Interviewer: How does a small protein grip a surface where greasy side chains, which favor burial, lie beside charged ones, which favor water?

Designer: That is the problem facing this 77-residue minibinder. Its target is a NIF system FeS cluster assembly NifU N-terminal domain-containing protein. Every structure and binding outcome here is predicted, not measured.

Interviewer: The target sequence is: MIDDIYNRRILELAADIPRLGRLATPDASATAHSKLCGSTVTVDLSLDADGVTVADFAHDVKACALGQASSSLMARHVVGATAEELRAVRARMRAMLKENGPAPEGEWADLAVLEPVRDFRARHASTLLTFDAVVDALDQIAARKDSGKGAGSPEAA

The starting binder, our first parent, is: MTVSQAVDVILDVFKMIELAPTPWEIYIVKKGDIANLKIFKDGNVYEIKLLGVKEYIYYEVKKNGVVILKGRERVHN

Predicted starting complex, target first:
Amino acid sequence: MIDDIYNRRILELAADIPRLGRLATPDASATAHSKLCGSTVTVDLSLDADGVTVADFAHDVKACALGQASSSLMARHVVGATAEELRAVRARMRAMLKENGPAPEGEWADLAVLEPVRDFRARHASTLLTFDAVVDALDQIAARKDSGKGAGSPEAA
Amino acid sequence: MTVSQAVDVILDVFKMIELAPTPWEIYIVKKGDIANLKIFKDGNVYEIKLLGVKEYIYYEVKKNGVVILKGRERVHN
Repeated sequence: MIDDIYNRRILELAADIPRLGRLATPDASATAHSKLCGSTVTVDLSLDADGVTVADFAHDVKACALGQASSSLMARHVVGATAEELRAVRARMRAMLKENGPAPEGEWADLAVLEPVRDFRARHASTLLTFDAVVDALDQIAARKDSGKGAGSPEAA
Repeated sequence: MTVSQAVDVILDVFKMIELAPTPWEIYIVKKGDIANLKIFKDGNVYEIKLLGVKEYIYYEVKKNGVVILKGRERVHN
């Protein structure tokens, strides 16, 4: 039972997290925190000139091995992903853990290694931190685009 | 010491210490030939240290600050 979630692959991912650190000038930074275990993940991300594709990523990961593995997988796939793709991946991960939904496919298929966590509700929040932080950062960028249109919002006549 | 070699030893240590079906948390940091794990389980704190030296990985396990297990394993390549 316990060996199913702290298996070799999970421990390898947790022990070898890419892109640890901070970006000097990120487009946005966000921190997600689990009240249950005190874990935190802070992400920095920058978008491409197209305003939707992630060009650079760094993070500070203070999480248990499941959150570490989850962050490791994020860091391996996030550069080159679109904002829409990342929102969809987060939604798919929540469904897989909380609603017995199917594992992610395609580029993000490696996330299936986390599927056994669905049986350990106390670990869902830690596993989802990196996805929550990335979407938060994307939301911040999106909010700036909306407000940045407007030295003056058009007024109704 | 590679990540794979460290994980091999960690899994063997998990078998040597008492395992219960209760939830526990693991934190791991590996830098080169040193790996450290901290494990929180049922109000206990376990610390596992690994040190790679040539063809061996040495390990030490503390439970609440007291050494409960020491040993070494030959590195497989």

Binder Ala20 sits in a loop, with no lasting target contact. Is A20R a gain or a loss for binding?

Designer: A large predicted loss. The mutant has no reliable placement on the target. With no contact to lose, the cause is unclear, though a long, positive side chain may disturb the loop.

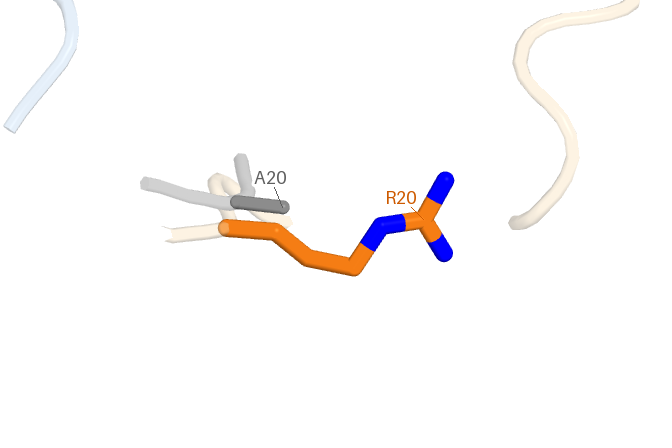
The A20R swap, with the old side chain gray and the new one orange; target residues, blue in close-ups, are too distant to appear here. In every panel, a dashed line is a polar contact in that particular model; the discussion ignores those that don't recur across predictions.

Interviewer: Binder loop residue Trp24 rests against target Ile2 and Tyr6, with backbone hydrogen bonds to Tyr6 and Arg123. Does binding drop with W24Y?

Designer: Yes, predicted binding drops steeply, and no clear complex emerges. Tyrosine is still aromatic, but its smaller ring probably cannot cover the same surface.

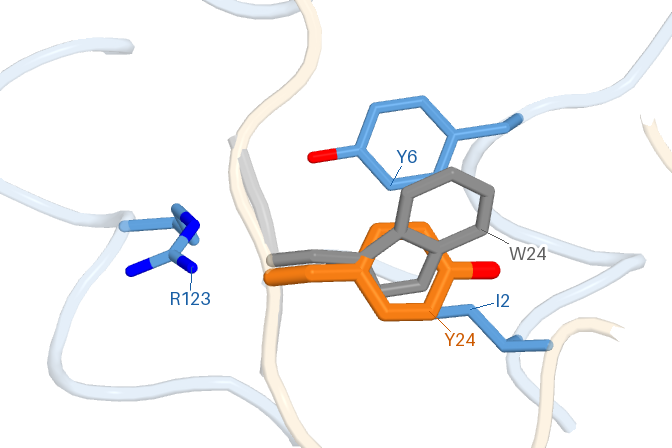
W24Y beside target Ile2, Tyr6 and Arg123.

Interviewer: Asp8, in the binder's first helix, forms a salt bridge with target Arg8. Should we expect D8N to improve things?

Designer: No, expect a severe decline, with the docking left uncertain. Asparagine keeps roughly the same shape but is neutral, which suggests that the negative charge matters.

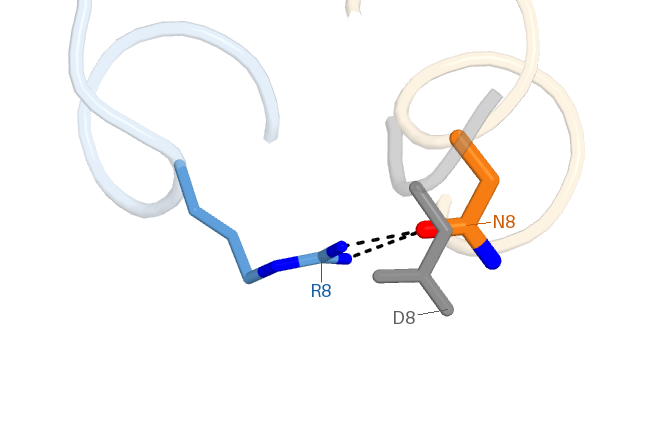
D8N with target Arg8.

Interviewer: Val7, on that helix, nestles against target Arg8, Leu11 and Glu12. True or false: V7R weakens binding.

Designer: True, it is predicted to be far weaker, with no convincing bound arrangement. Arginine could in principle pair with the glutamate, but a compact hydrophobic group probably fits better against the leucine and its neighbors' carbon stems.

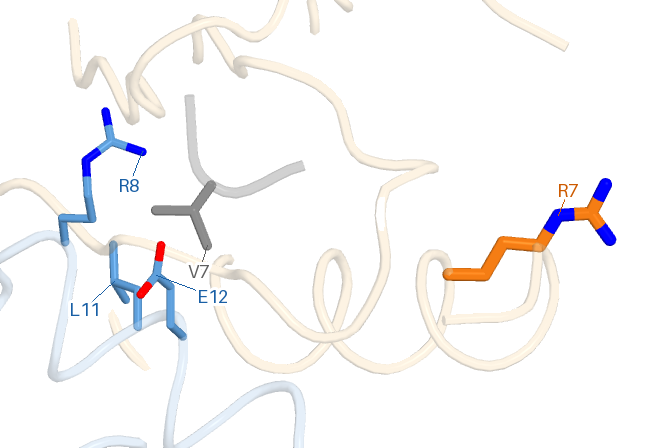
V7R laid onto the parent's pose, with target Arg8, Leu11 and Glu12.

Interviewer: Ile26, in the binder's first strand, touches target Tyr6 and Ala65, and shares a backbone hydrogen bond with that alanine. Would I26T bind better or worse than the parent?

Designer: Far worse in the prediction, which cannot place it securely. Threonine can offer the same backbone bond, so lost hydrophobic bulk is the likelier cause.

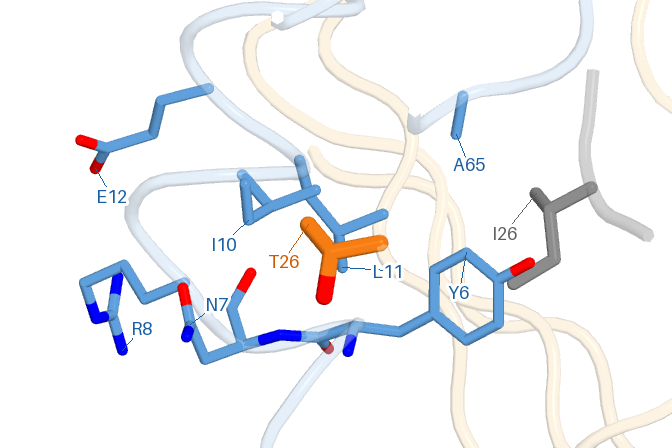
I26T on the parent's pose, amid target residues including Tyr6, Leu11 and Ala65.

Interviewer: Back to binder Val7, against target Arg8, Leu11 and Glu12. Is V7T a gain or a loss?

Designer: A heavy computed loss, without a settled orientation. Threonine nearly matches valine's shape, replacing a methyl with a hydroxyl. Together with V7R, this suggests that the position needs a nonpolar side chain.

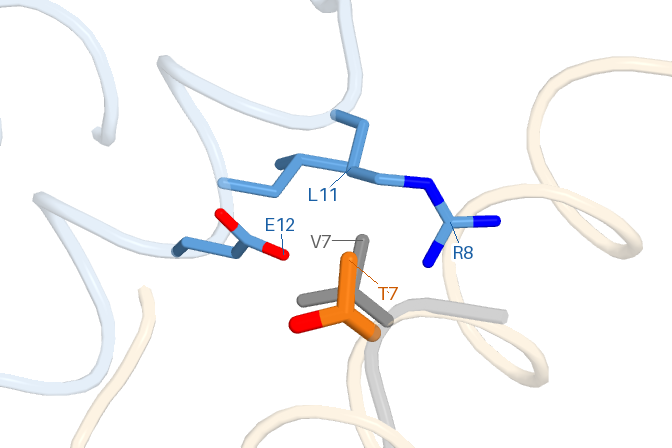
V7T facing target Arg8, Leu11 and Glu12.

Interviewer: Val3, early in the binder's first helix, lies against target Glu12 and Asp16. Judge V3Y: does binding drop?

Designer: Yes, modelled binding falls sharply, and the binder's position becomes doubtful. The aromatic ring may be too large for the space beside those acids.

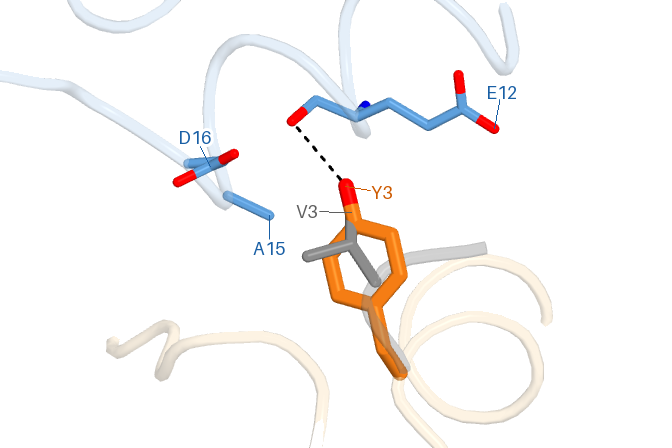
V3Y near target Glu12, Ala15 and Asp16.

Interviewer: Binder loop residue Glu25 leans on target Arg123 and forms a salt bridge with it. Should E25H improve the binder?

Designer: No, expect a large decline, with no dependable complex. Histidine is mostly uncharged at neutral pH, so it presumably gives up the attraction to arginine.

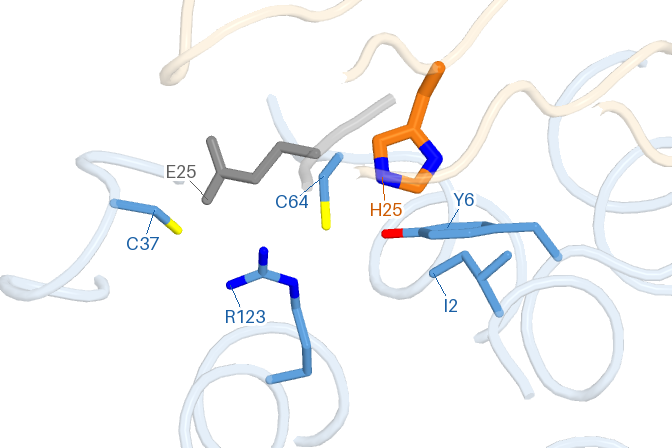
E25H on the parent's pose, with target residues including Tyr6, Cys64 and Arg123.

Interviewer: True or false: E25N, at that same partner of target Arg123, makes a weaker binder.

Designer: True, much weaker by prediction, and its docking is unresolved. Asparagine can form hydrogen bonds but no salt bridge, so both swaps point toward a need for charge here in this parent.

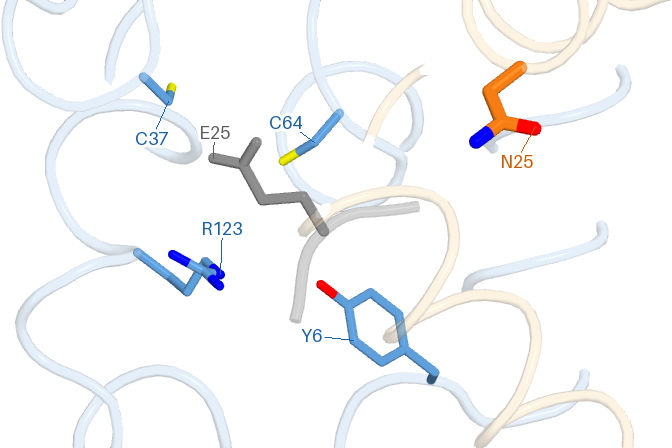
E25N on the parent's pose, with target Tyr6, Cys37, Cys64 and Arg123.

Interviewer: Return to binder Val3, beside target Glu12 and Asp16. Would V3I bind better or worse?

Designer: Far worse, as computed, with no trustworthy fit. Isoleucine adds only one carbon. Both it and tyrosine exceed valine in size, so space may be tight.

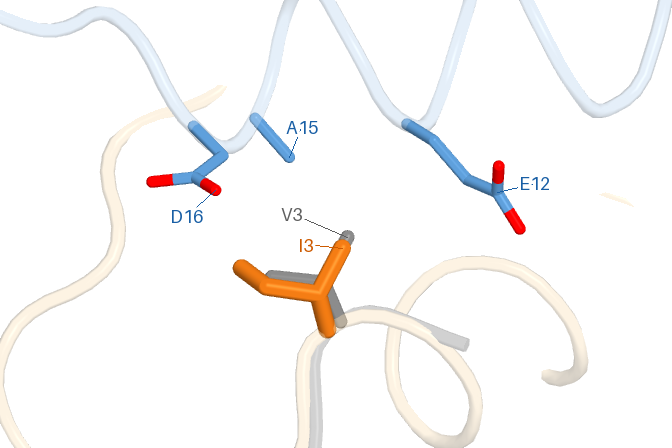
V3I alongside target Glu12, Ala15 and Asp16.

Interviewer: A20N changes the binder's loop alanine that has no steady hold on the target. Gain or loss?

Designer: A large predicted gain, and this mutant becomes the parent. Asn20 makes no lasting target contact either, but the binder shifts. Its Pro23 gains packing against target Ile10 and Leu66, plus a backbone-to-backbone hydrogen bond with Ala65. Meanwhile, binder Trp24 lets go of target Ile2 and Tyr6.

The effect seems indirect. Asparagine often stabilizes turns, so it may favor a loop shape that alanine and arginine do not.

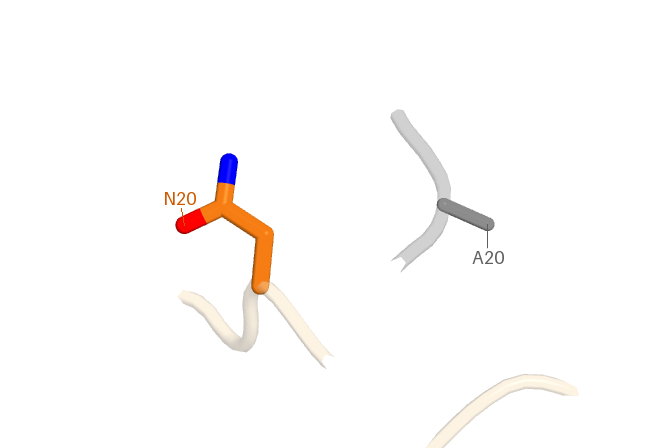
A20N, with the old binder laid onto the new pose and no target residue near enough to draw.

Interviewer: Binder Pro23 now touches target Tyr6, Ile10, Ala65 and Leu66, and has that backbone bond. Should we expect improvement from P23V?

Designer: No, expect a steep decline, with no well-defined bound position. Valine is hydrophobic too, but lacks the ring that restricts proline's backbone and probably holds this loop in shape.

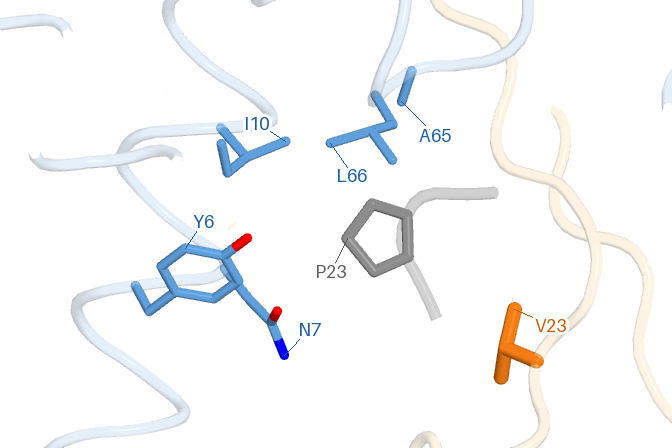
P23V on the parent's pose, with target Tyr6, Asn7, Ile10, Ala65 and Leu66.

Interviewer: Ile28, on the binder's first strand, covers target Ala14 and Ala15 and has a backbone hydrogen bond to Gln68. True or false: I28A weakens binding.

Designer: True, predicted binding is far weaker, and the placement is unreliable. The target's alanines are short, so the binder probably has to supply the bulk to reach them.

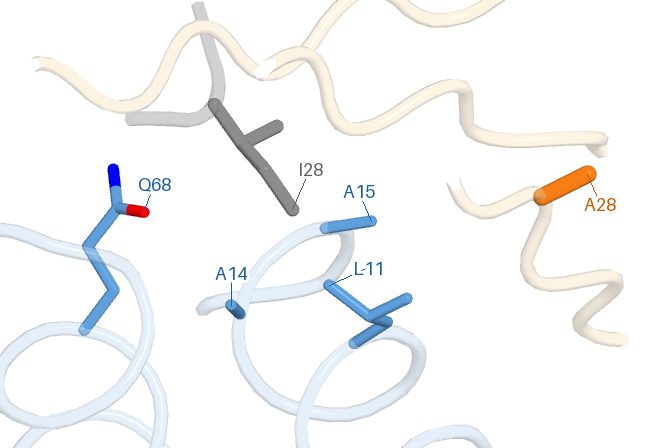
I28A on the parent's pose, with target Leu11, Ala14, Ala15 and Gln68.

Interviewer: Further along that strand, Lys30 only grazes target Ala15. Would K30Y bind better or worse than the parent?

Designer: Much worse in the prediction, leaving no credible docking. So faint a contact does not explain a loss that large.

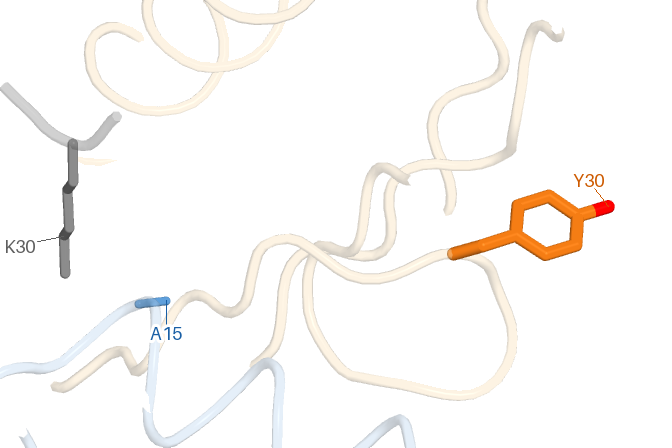
K30Y on the parent's pose, near target Ala15.

Interviewer: Binder loop residue Thr22 has no persistent contact with the target. Is T22E a gain or a loss, in your view?

Designer: A predicted gain, so it joins A20N in the parent. Glu22 has no steady target partner either, so contacts do not account for it. An effect on loop shape or longer-range electrostatics is possible.

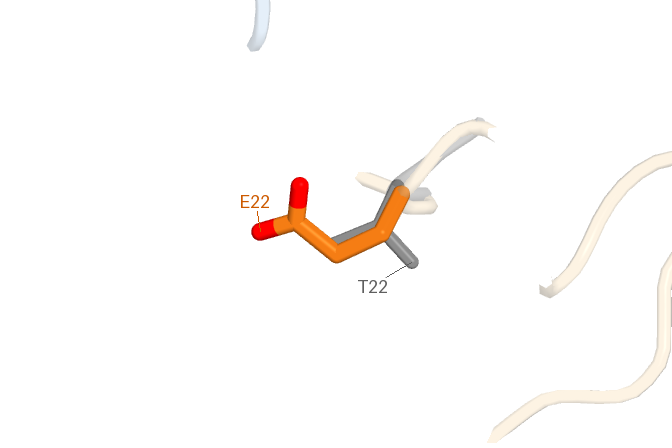
T22E, with no target residue close enough to show.

Interviewer: Phe14, in the binder's first helix, just brushes target Leu11. Does binding drop with F14W?

Designer: Yes, computed binding plunges, and the complex is poorly defined. That light touch explains little, though the larger ring might disrupt the binder's own packing.

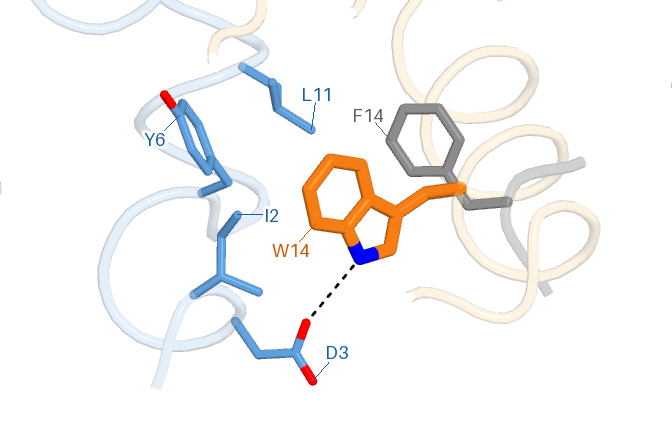
F14W with target Ile2, Asp3, Tyr6 and Leu11.

Interviewer: Which design comes out best overall?

Designer: A20N/T22E, predicted to bind far better than the start, with a confidently modelled interface. Its sequence is: MTVSQAVDVILDVFKMIELNPEPWEIYIVKKGDIANLKIFKDGNVYEIKLLGVKEYIYYEVKKNGVVILKGRERVHN

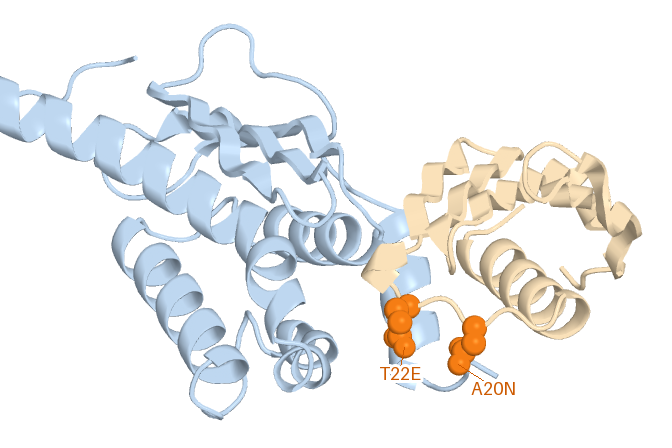
The whole final complex, with the target pale blue, the binder pale orange and the A20N/T22E side chains as orange spheres.

Interviewer: So what does this target want from a binder?

Designer: The predictions favor a helix, a loop and a strand acting together. On the binder's helix, that means compact Val3 against target Glu12 and Asp16, nonpolar Val7 against target Arg8, Leu11 and Glu12, and negative Asp8 paired with target Arg8, which the binder's own Leu11 also touches.

In the loop, they favor rigid Pro23 against target Tyr6, Ile10 and Leu66, and broad, aromatic Trp24, which now lies against target Phe120 and Arg123. Binder Asn20 and Glu22 help without steady target contacts. Binder Glu25 seems to need its charge in the starting pose, but its salt bridge is absent from the final interface, so its role there is uncertain.

On the strand, they favor hydrophobic bulk: Ile26 against target Leu11 and Ala65, and Ile28 over target Ala14 and Ala15. Between them, binder Tyr27 meets target Ala63. Backbone hydrogen bonds tie binder Pro23 and Ile26 to target Ala65, and binder Ile28 to target Gln68.

They argue against enlarging binder Val3 or Phe14, making Val7 or Ile26 polar, neutralizing Asp8, shrinking Trp24 or Ile28, giving up Pro23, or placing arginine at 20 or tyrosine at 30. Several of those lessons come from the starting pose alone, but they share a warning: even a conservative swap at a contact can carry a large predicted cost.